The target is dTDP-4-dehydrorhamnose 3,5-epimerase, a bacterial enzyme of rhamnose biosynthesis. The site is a patch made mostly of loops and helices, and the binder is a 123-residue nanobody.

Target sequence: MNKEETFIKDLVVLTPDVFEDSRGYFFEGYNKNKFSALGIAIDFVQDNQSFSQKGTLRGLHYQNPPYAQTKLVRVLQGEIMDVAVDLRKDSPTYGQHFGIKLTAENKKQLLVPQGFAHGFSVLSDTAVVMYKCDQFYNKASEGGIRFDDPTLQIDWGMDLKDAIVSDKDLILPGIADCNSEF

Starting nanobody: QLQLVETGGGLVKPGGSLRLSCVVSGFNIEYSAMAWVRQAPGKELEWVSTIIVISGITYYEDSVRGRFTISTDNAKNTLYLQMSSLKPEDTAVYYCARGVLRGSLRRRGPGPWGQGTQVTVSS

Predicted complex (target, then binder):
Amino acid sequence: MNKEETFIKDLVVLTPDVFEDSRGYFFEGYNKNKFSALGIAIDFVQDNQSFSQKGTLRGLHYQNPPYAQTKLVRVLQGEIMDVAVDLRKDSPTYGQHFGIKLTAENKKQLLVPQGFAHGFSVLSDTAVVMYKCDQFYNKASEGGIRFDDPTLQIDWGMDLKDAIVSDKDLILPGIADCNSEF
Amino acid sequence: QLQLVETGGGLVKPGGSLRLSCVVSGFNIEYSAMAWVRQAPGKELEWVSTIIVISGITYYEDSVRGRFTISTDNAKNTLYLQMSSLKPEDTAVYYCARGVLRGSLRRRGPGPWGQGTQVTVSS
């Protein structure tokens, strides 16, 4: 397992060690001991999985304290643009974002710490996305920021007029007006 | 009871202008995304424009960008489409809709549509 730092503190990219032979491949998507050796001491409590068609855009979502979530995001099938926005008010990178293509082929994972808004867009015909999180769902603590915030100018890897977005996500507030408590 | 009522269509010569209106009841457009879609005879529904009303962010189909302007009057709960430089290919029945971008038009299924208003551009 290799850990790469991004320019945003605590937001890291993980690449597994992949073992290939004539039958295919094997790798460990999560191993607690190896993650702890990388300095990732997160107690994941829930796995979430979604299936989405091309152009689906989900996000950007967070839960406020005390229900804040760390997410370990990976793609089981297809390709996504995975995006995290730093909402930690004391962070030197507050209001900055990072996007990365996560694919079944590159096997990369994004560790999104507590204090970030998270979302993704589907670039392939379909995608299956899985993430582990360290806090259970809590509806009352939910918040979000809109995917098309003009100050963020997030590159989702697609023309935004082609996006398939839920009614709820279409009307999320901008970063300046969101209810984040980080 | 949700209703969307489109008006303002008519017959116009190429290069002309029209303003379409959609009066909405049953929900507050300010807290919604609102759209115009159109259907020419024998053709599928085509997305035209969307406004995310509370933020004022707008999206346009490439063929209408610079010619059409989507807007709202939130006090009247009304959506508008100002159309200028009209072309024969703009001939269609125009509908207003809730919560539609181009990518979601066919996949959302039928949203609540009004009866539509006919626009005919003829030389």
């Amino acid at each position: 397992m290799n850990k790469e730092e991004t320019f945003i503190k605590d937001l890291v990219v993980l690449t597994p060690d992949v073992f290939e032979d004539s039958r295919g491949y094997f790798f460990e998507g999560y191993n607690k001991n190896k993650f702890s050796a990388l300095g990732i001491a997160i107690d994941f409590v829930q796995d979430n999985q979604s299936f989405s068609q091309k152009g689906t855009l989900r996000g950007l979502h967070y839960q406020n304290p005390p229900y804040a979530q760390t997410k370990l995001v990976r793609v089981l099938q297809g390709e996504i643009m995975d995006v995290a926005v730093d909402l930690r008010k004391d962070s030197p990178t507050y209001g900055q974002h990072f996007g990365i293509k996560l694919t079944a082929e590159n096997k990369k994972q994004l560790l999104v710490p507590q204090g970030f808004a998270h979302g993704f867009s589907v670039l392939s015909d379909t995608a299956v996305v899985m993430y582990k999180c360290d806090q259970f769902y809590n509806k009352a603590s939910e918040g979000g920021i809109r995917f098309d915030d003009p100050t963020l100018q997030i590159d989702w890897g697609m023309d935004l007029k082609d996006a398939i977005v839920s009614d709820k996500d279409l009307i999320l507030p901008g970063i300046a007006d969101c209810n984040s408590e980080f | 009871q949700l209703q969307l009522v489109e008006t303002g269509g008519g017959l116009v010569k190429p290069g002309g202008s029209l303003r379409l209106s959609c009066v909405v009841s049953g929900f507050n457009i300010e807290y919604s995304a609102m759209a115009w879609v159109r259907q020419a005879p024998g053709k599928e529904l085509e997305w035209v424009s969307t406004i995310i009303v509370i933020s004022g962010i707008t999206y346009y189909e490439d063929s209408v960008r610079g010619r059409f302007t989507i807007s709202t009057d939130n006090a009247k709960n009304t959506l508008y489409l100002q159309m200028s430089s009209l072309k024969p290919e703009d001939t269609a029945v125009y509908y207003c809709a809730r919560g539609v971008l181009r990518g979601s038009l066919r996949r959302r299924g039928p949203g609540p549509w009004g009866q539509g208003t006919q626009v005919t551009v003829s030389s």

Every structure here, and every effect on binding, is computed rather than measured. Each trial mutates the reference, meaning the best design so far, and is compared with it. Numbering is sequential along each chain, with no antibody scheme, and residues belong to the nanobody unless marked as the target's.

## Trial 1: Y59W+G103W

What does Y59W+G103W do to the strength of the complex?

Result: It greatly weakens predicted binding. In the reference, Y59 in CDR2 hydrogen-bonds to target D148 and rests against target L160 and K161, while G103 in CDR3 bonds backbone to backbone with target K161. The variant cannot be placed reliably, and either bulky tryptophan could be responsible.

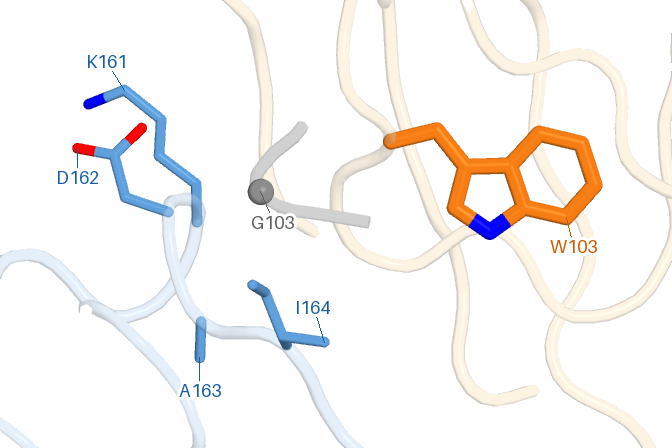
G103W overlaid on the reference pose, with the old residue gray, the new one orange and target K161, D162, A163 and I164 blue. Here and below, any dashes link polar atoms that lie close in one sampled model; a bond that most other predictions lack is treated as absent in the text.

## Trial 2: G103V

Is G103V a favourable change?

Result: No, it is predicted to be very unfavourable, and no dependable pose emerges. Glycine's backbone bond to target K161 probably requires an approach too close for a bulky side chain.

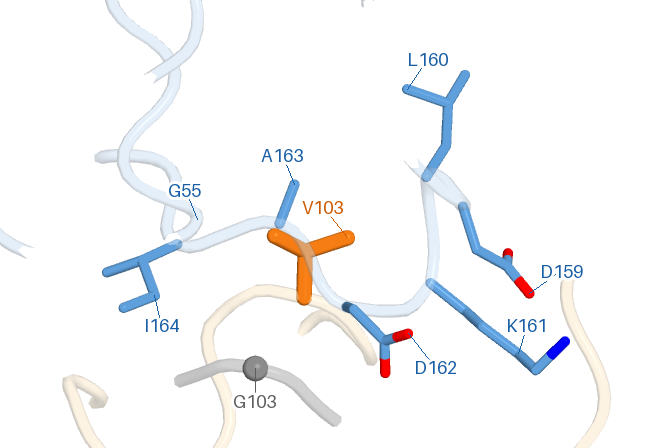
G103V overlaid on the reference pose near target K161, D162 and A163.

## Trial 3: I57T+R107I

Should I57T+R107I be avoided?

Result: No, it boosts predicted binding and becomes the reference. In CDR2, I57 lies against target D148, whereas threonine hydrogen-bonds to target R146, plausibly a better match for this charged patch. In CDR3, I107 gives up arginine's hydrogen bond to target Q53 but keeps the packing against target Q53 and I164. Neither mutation can be credited alone.

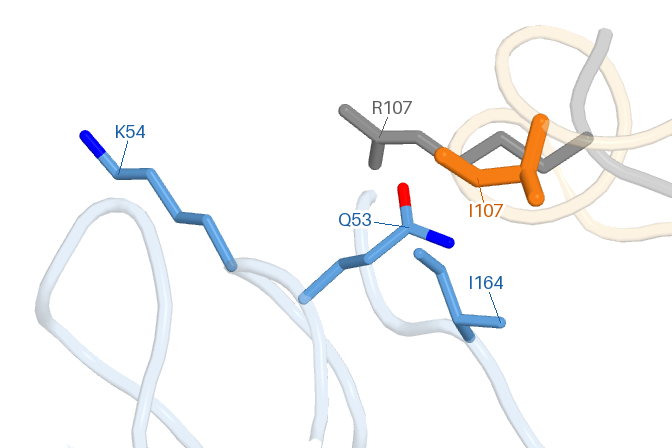
R107I beside target Q53, K54 and I164.

## Trial 4: Y31F+Y59H

Does the Y31F+Y59H variant hold onto the target as well as before?

Result: No, its modelled hold is far weaker, and its placement is uncertain. Y31 in CDR1 only grazes target I171, while Y59 bonds to target D148 and leans on target K161. A shorter histidine may miss those partners, though the two mutations are not tested separately.

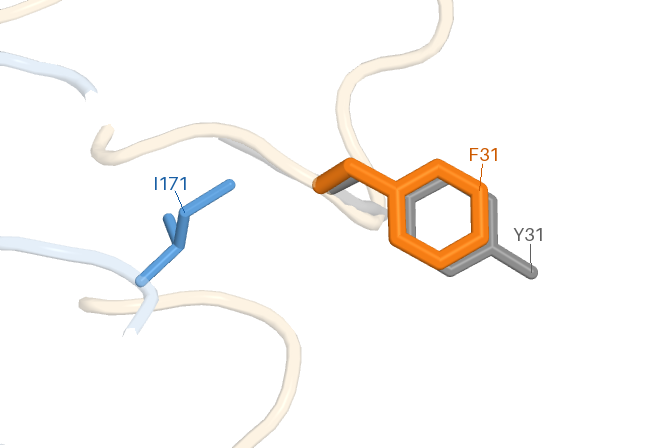
Y31F overlaid on the reference pose near target I171.

## Trial 5: Y59R

What does Y59R do to the complex?

Result: It weakens it sharply in the prediction, leaving no reliable pose. Arginine could in principle pair with target D148, but it sacrifices tyrosine's ring and brings positive charge near target K161, which may explain the loss.

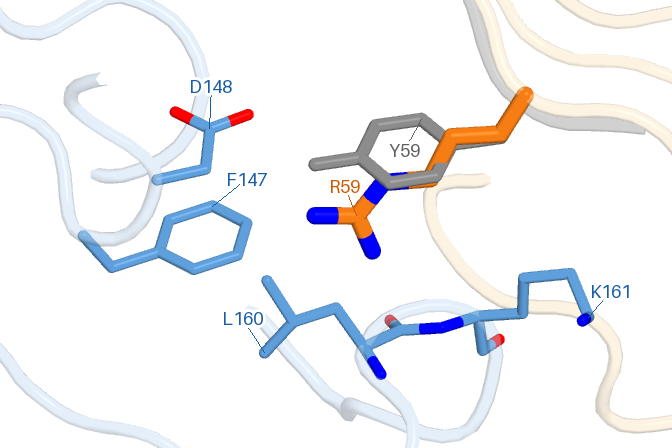
Y59R overlaid on the reference pose among target F147, D148, L160 and K161.

## Trial 6: G99E

Is G99E favourable for binding?

Result: No, the computed effect is strongly unfavourable. G99 in CDR3 brushes target D167 and L170. The variant has no trustworthy pose, but glutamate would likely crowd this spot and repel the target's aspartate.

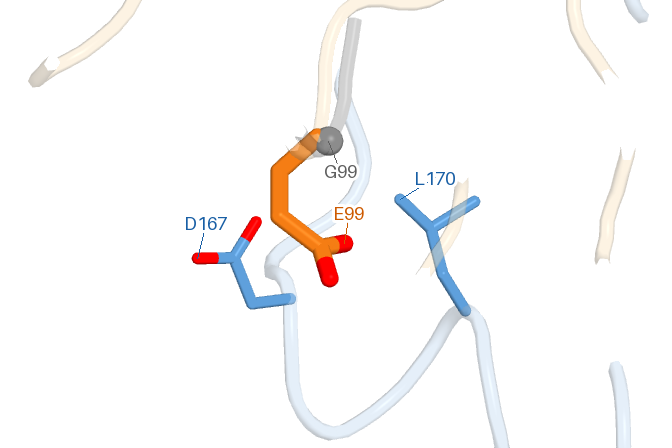
G99E overlaid on the reference pose near target D167 and L170.

## Trial 7: T57S

Should T57S be avoided?

Result: No, predicted binding improves, and S57 joins the reference. Threonine hydrogen-bonds to target R146, whereas serine reaches both target R146 and D148. Nearby, I52 gains packing against target F147, and S55 against target R146. Dropping the methyl group may let the hydroxyl and its loop settle more comfortably.

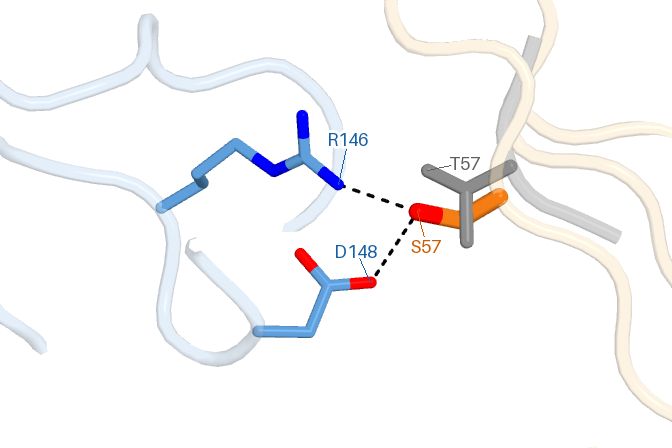
T57S beside target R146 and D148.

## Trial 8: I54Y+R102H

Does the I54Y+R102H variant hold on as well as the reference?

Result: No, it is expected to hold far less well. I54 in CDR2 lightly touches target I171. R102 in CDR3 forms a salt bridge with target D162 and, despite their like charges, packs against target K161 while bonding to its backbone. Histidine, mostly uncharged, would probably lose the salt bridge, but with two mutations and no credible pose the cause stays open.

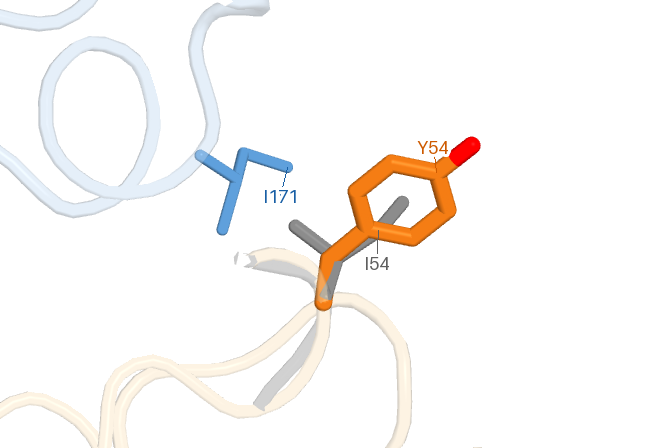
I54Y overlaid on the reference pose near target I171.

## Trial 9: S104R

What does S104R do to binding strength?

Result: Predicted binding falls steeply. S104 in CDR3 skims target A163, I164 and V165, and the variant finds no clear placement. A long, charged arginine may fit poorly against this nonpolar stretch.

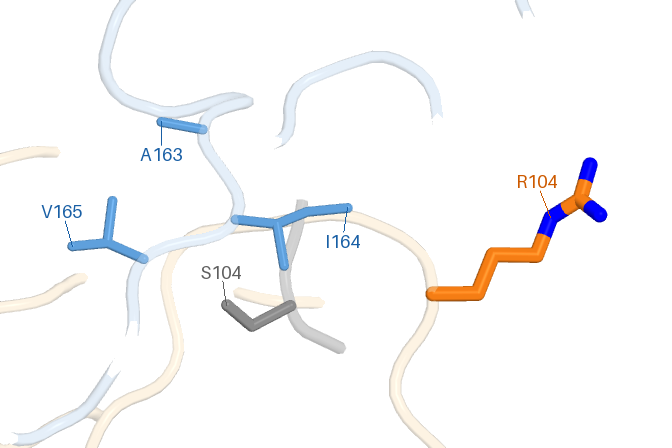
S104R overlaid on the reference pose near target A163, I164 and V165.

## Trial 10: S104H

Is S104H a favourable change?

Result: Yes, the prediction is favourable, and H104 is carried forward. Where serine makes only glancing contact, histidine packs against target I164 and hydrogen-bonds to the backbone of target V165. Its compact ring seems to supply both surface and a polar partner without arginine's length or full charge.

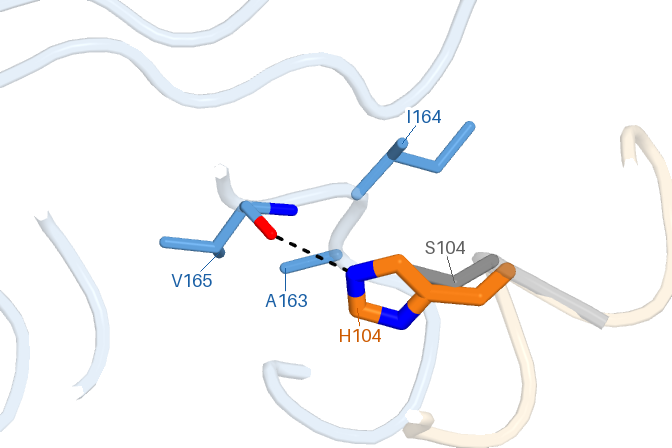
S104H beside target A163, I164 and V165.

## Trial 11: R106P

Should R106P be avoided?

Result: Yes, modelled binding drops a long way. R106 in CDR3 hydrogen-bonds to the backbone of target K54, while proline keeps no consistent contact. Proline cannot donate that bond and may also reshape the loop.

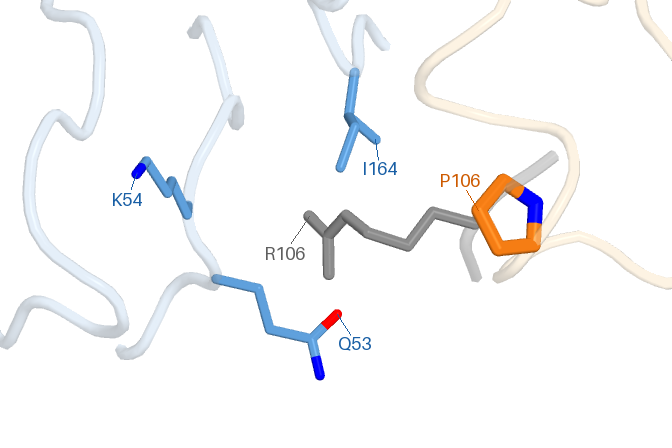
R106P with target Q53, K54 and I164.

## Trial 12: L101A+R108L

Does the L101A+R108L variant keep its grip?

Result: No, its predicted grip is much weaker, with no settled pose. In CDR3, L101 lightly contacts target L160, K161, A163 and L170, while R108 has no lasting target partner. Alanine may leave a gap, but an indirect effect of R108L cannot be excluded.

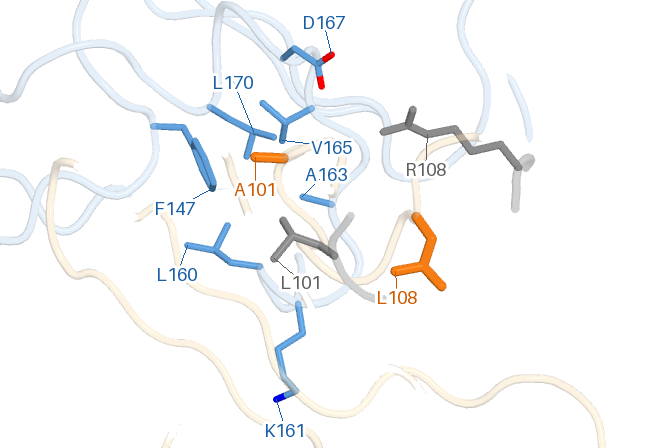
L101A+R108L overlaid on the reference pose, with target residues including L160, K161, A163 and L170.

## Trial 13: I54M

What does I54M do to the strength of the complex?

Result: It is predicted to weaken it greatly. In the current reference, I54 packs against target I171, but the variant cannot be positioned with confidence. Methionine is also hydrophobic, so isoleucine's branched shape may matter, although the contacts do not explain so large a loss.

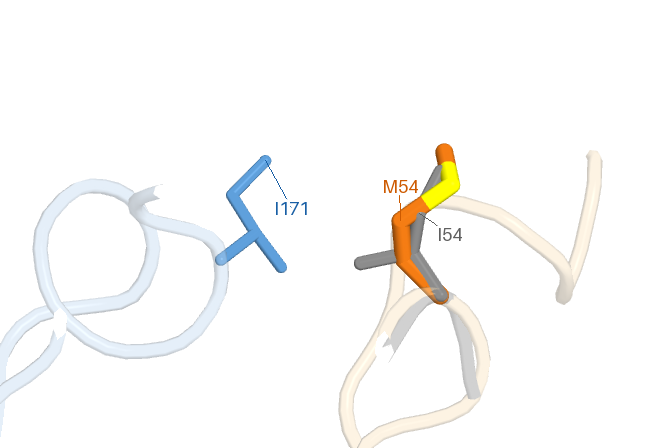
I54M overlaid on the reference pose near target I171.

## Trial 14: S32F

Is S32F favourable for binding?

Result: No, it is computed to be highly unfavourable. S32 in CDR1 just reaches target I171. No reliable pose shows what phenylalanine does, but there may be too little room for its ring.

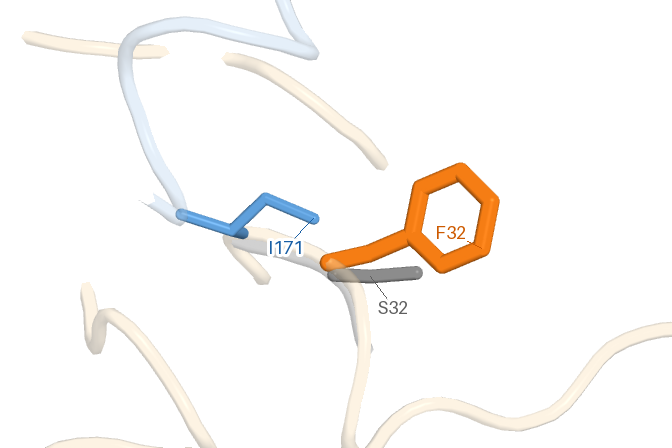
S32F overlaid on the reference pose near target I171.

## Trial 15: S57Q

Should S57Q be avoided?

Result: Yes, predicted binding drops heavily. In the current reference, S57 hydrogen-bonds to target D148. Glutamine merely brushes target R146 and D148, and I54 loses its packing against target I171. The longer side chain may nudge CDR2 out of place.

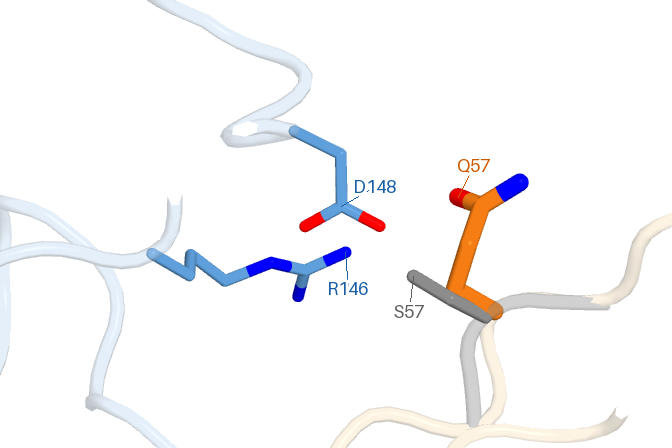
S57Q beside target R146 and D148.

## Trial 16: I52Y+R108N

Does the I52Y+R108N variant hold on as well as before?

Result: No, its computed hold is far poorer, and its pose is unresolved. I52 in CDR2 sits against target L170, while R108 makes no regular contact. Crowding by tyrosine is a plausible cause, though this pair does not isolate it.

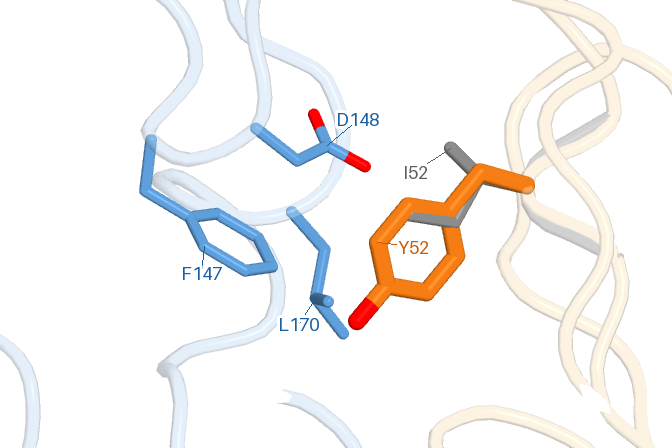
I52Y overlaid on the reference pose near target F147, D148 and L170.

## Trial 17: L101F

What does L101F do to the complex?

Result: It weakens predicted binding severely. Phenylalanine packs against target F147 and L170, where leucine has only light contacts with target L160, K161, A163 and L170. The contacts do not explain the drop, a reminder that added packing need not improve a design.

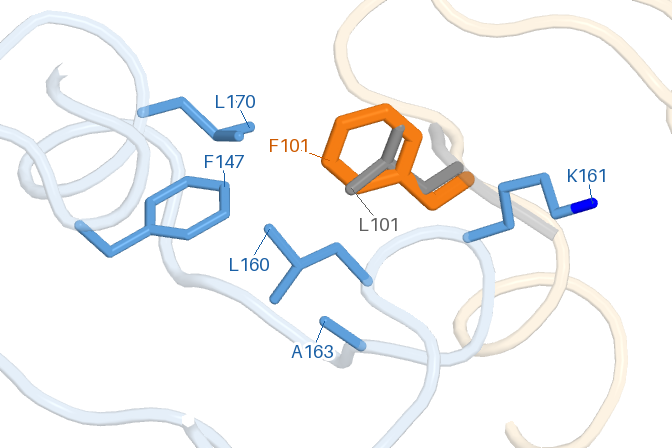
L101F among target F147, L160, K161, A163 and L170.

## The best design

The best design is the trial 10 variant, I57S+S104H+R107I relative to the start. It is predicted to bind far better than the starting nanobody, with moderate confidence in the modelled interface.

Final nanobody: QLQLVETGGGLVKPGGSLRLSCVVSGFNIEYSAMAWVRQAPGKELEWVSTIIVISGSTYYEDSVRGRFTISTDNAKNTLYLQMSSLKPEDTAVYYCARGVLRGHLRIRGPGPWGQGTQVTVSS

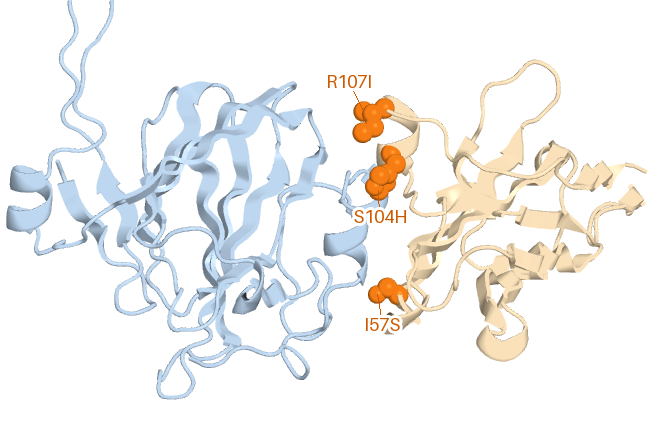
The final complex, with the target pale blue, the nanobody pale orange and the side chains that differ from the start as orange spheres.

## What this target wants

The predictions favour a binder that surrounds target K161. W47, Y59 and R102 pack against it, D62 forms a salt bridge with it, and R102 and G103 bond to its backbone. R102 also pairs with target D162.

At target D148, they favour hydroxyl groups, from a small serine at 57 and a tyrosine at 59, with S55 resting against target R146. Isoleucines at 52, 54 and 107 cover target L170, I171 and I164 respectively. Histidine at 104 combines packing with a bond to the backbone of target V165, and arginine at 106 reaches the backbone of target K54.

The predictions argue against bulk at 32 and 103, glutamate at 99, arginine at 59 or 104, glutamine at 57 and proline at 106. Even the hydrophobic swaps I54M and L101F fare badly, suggesting that shape matters here as much as chemistry.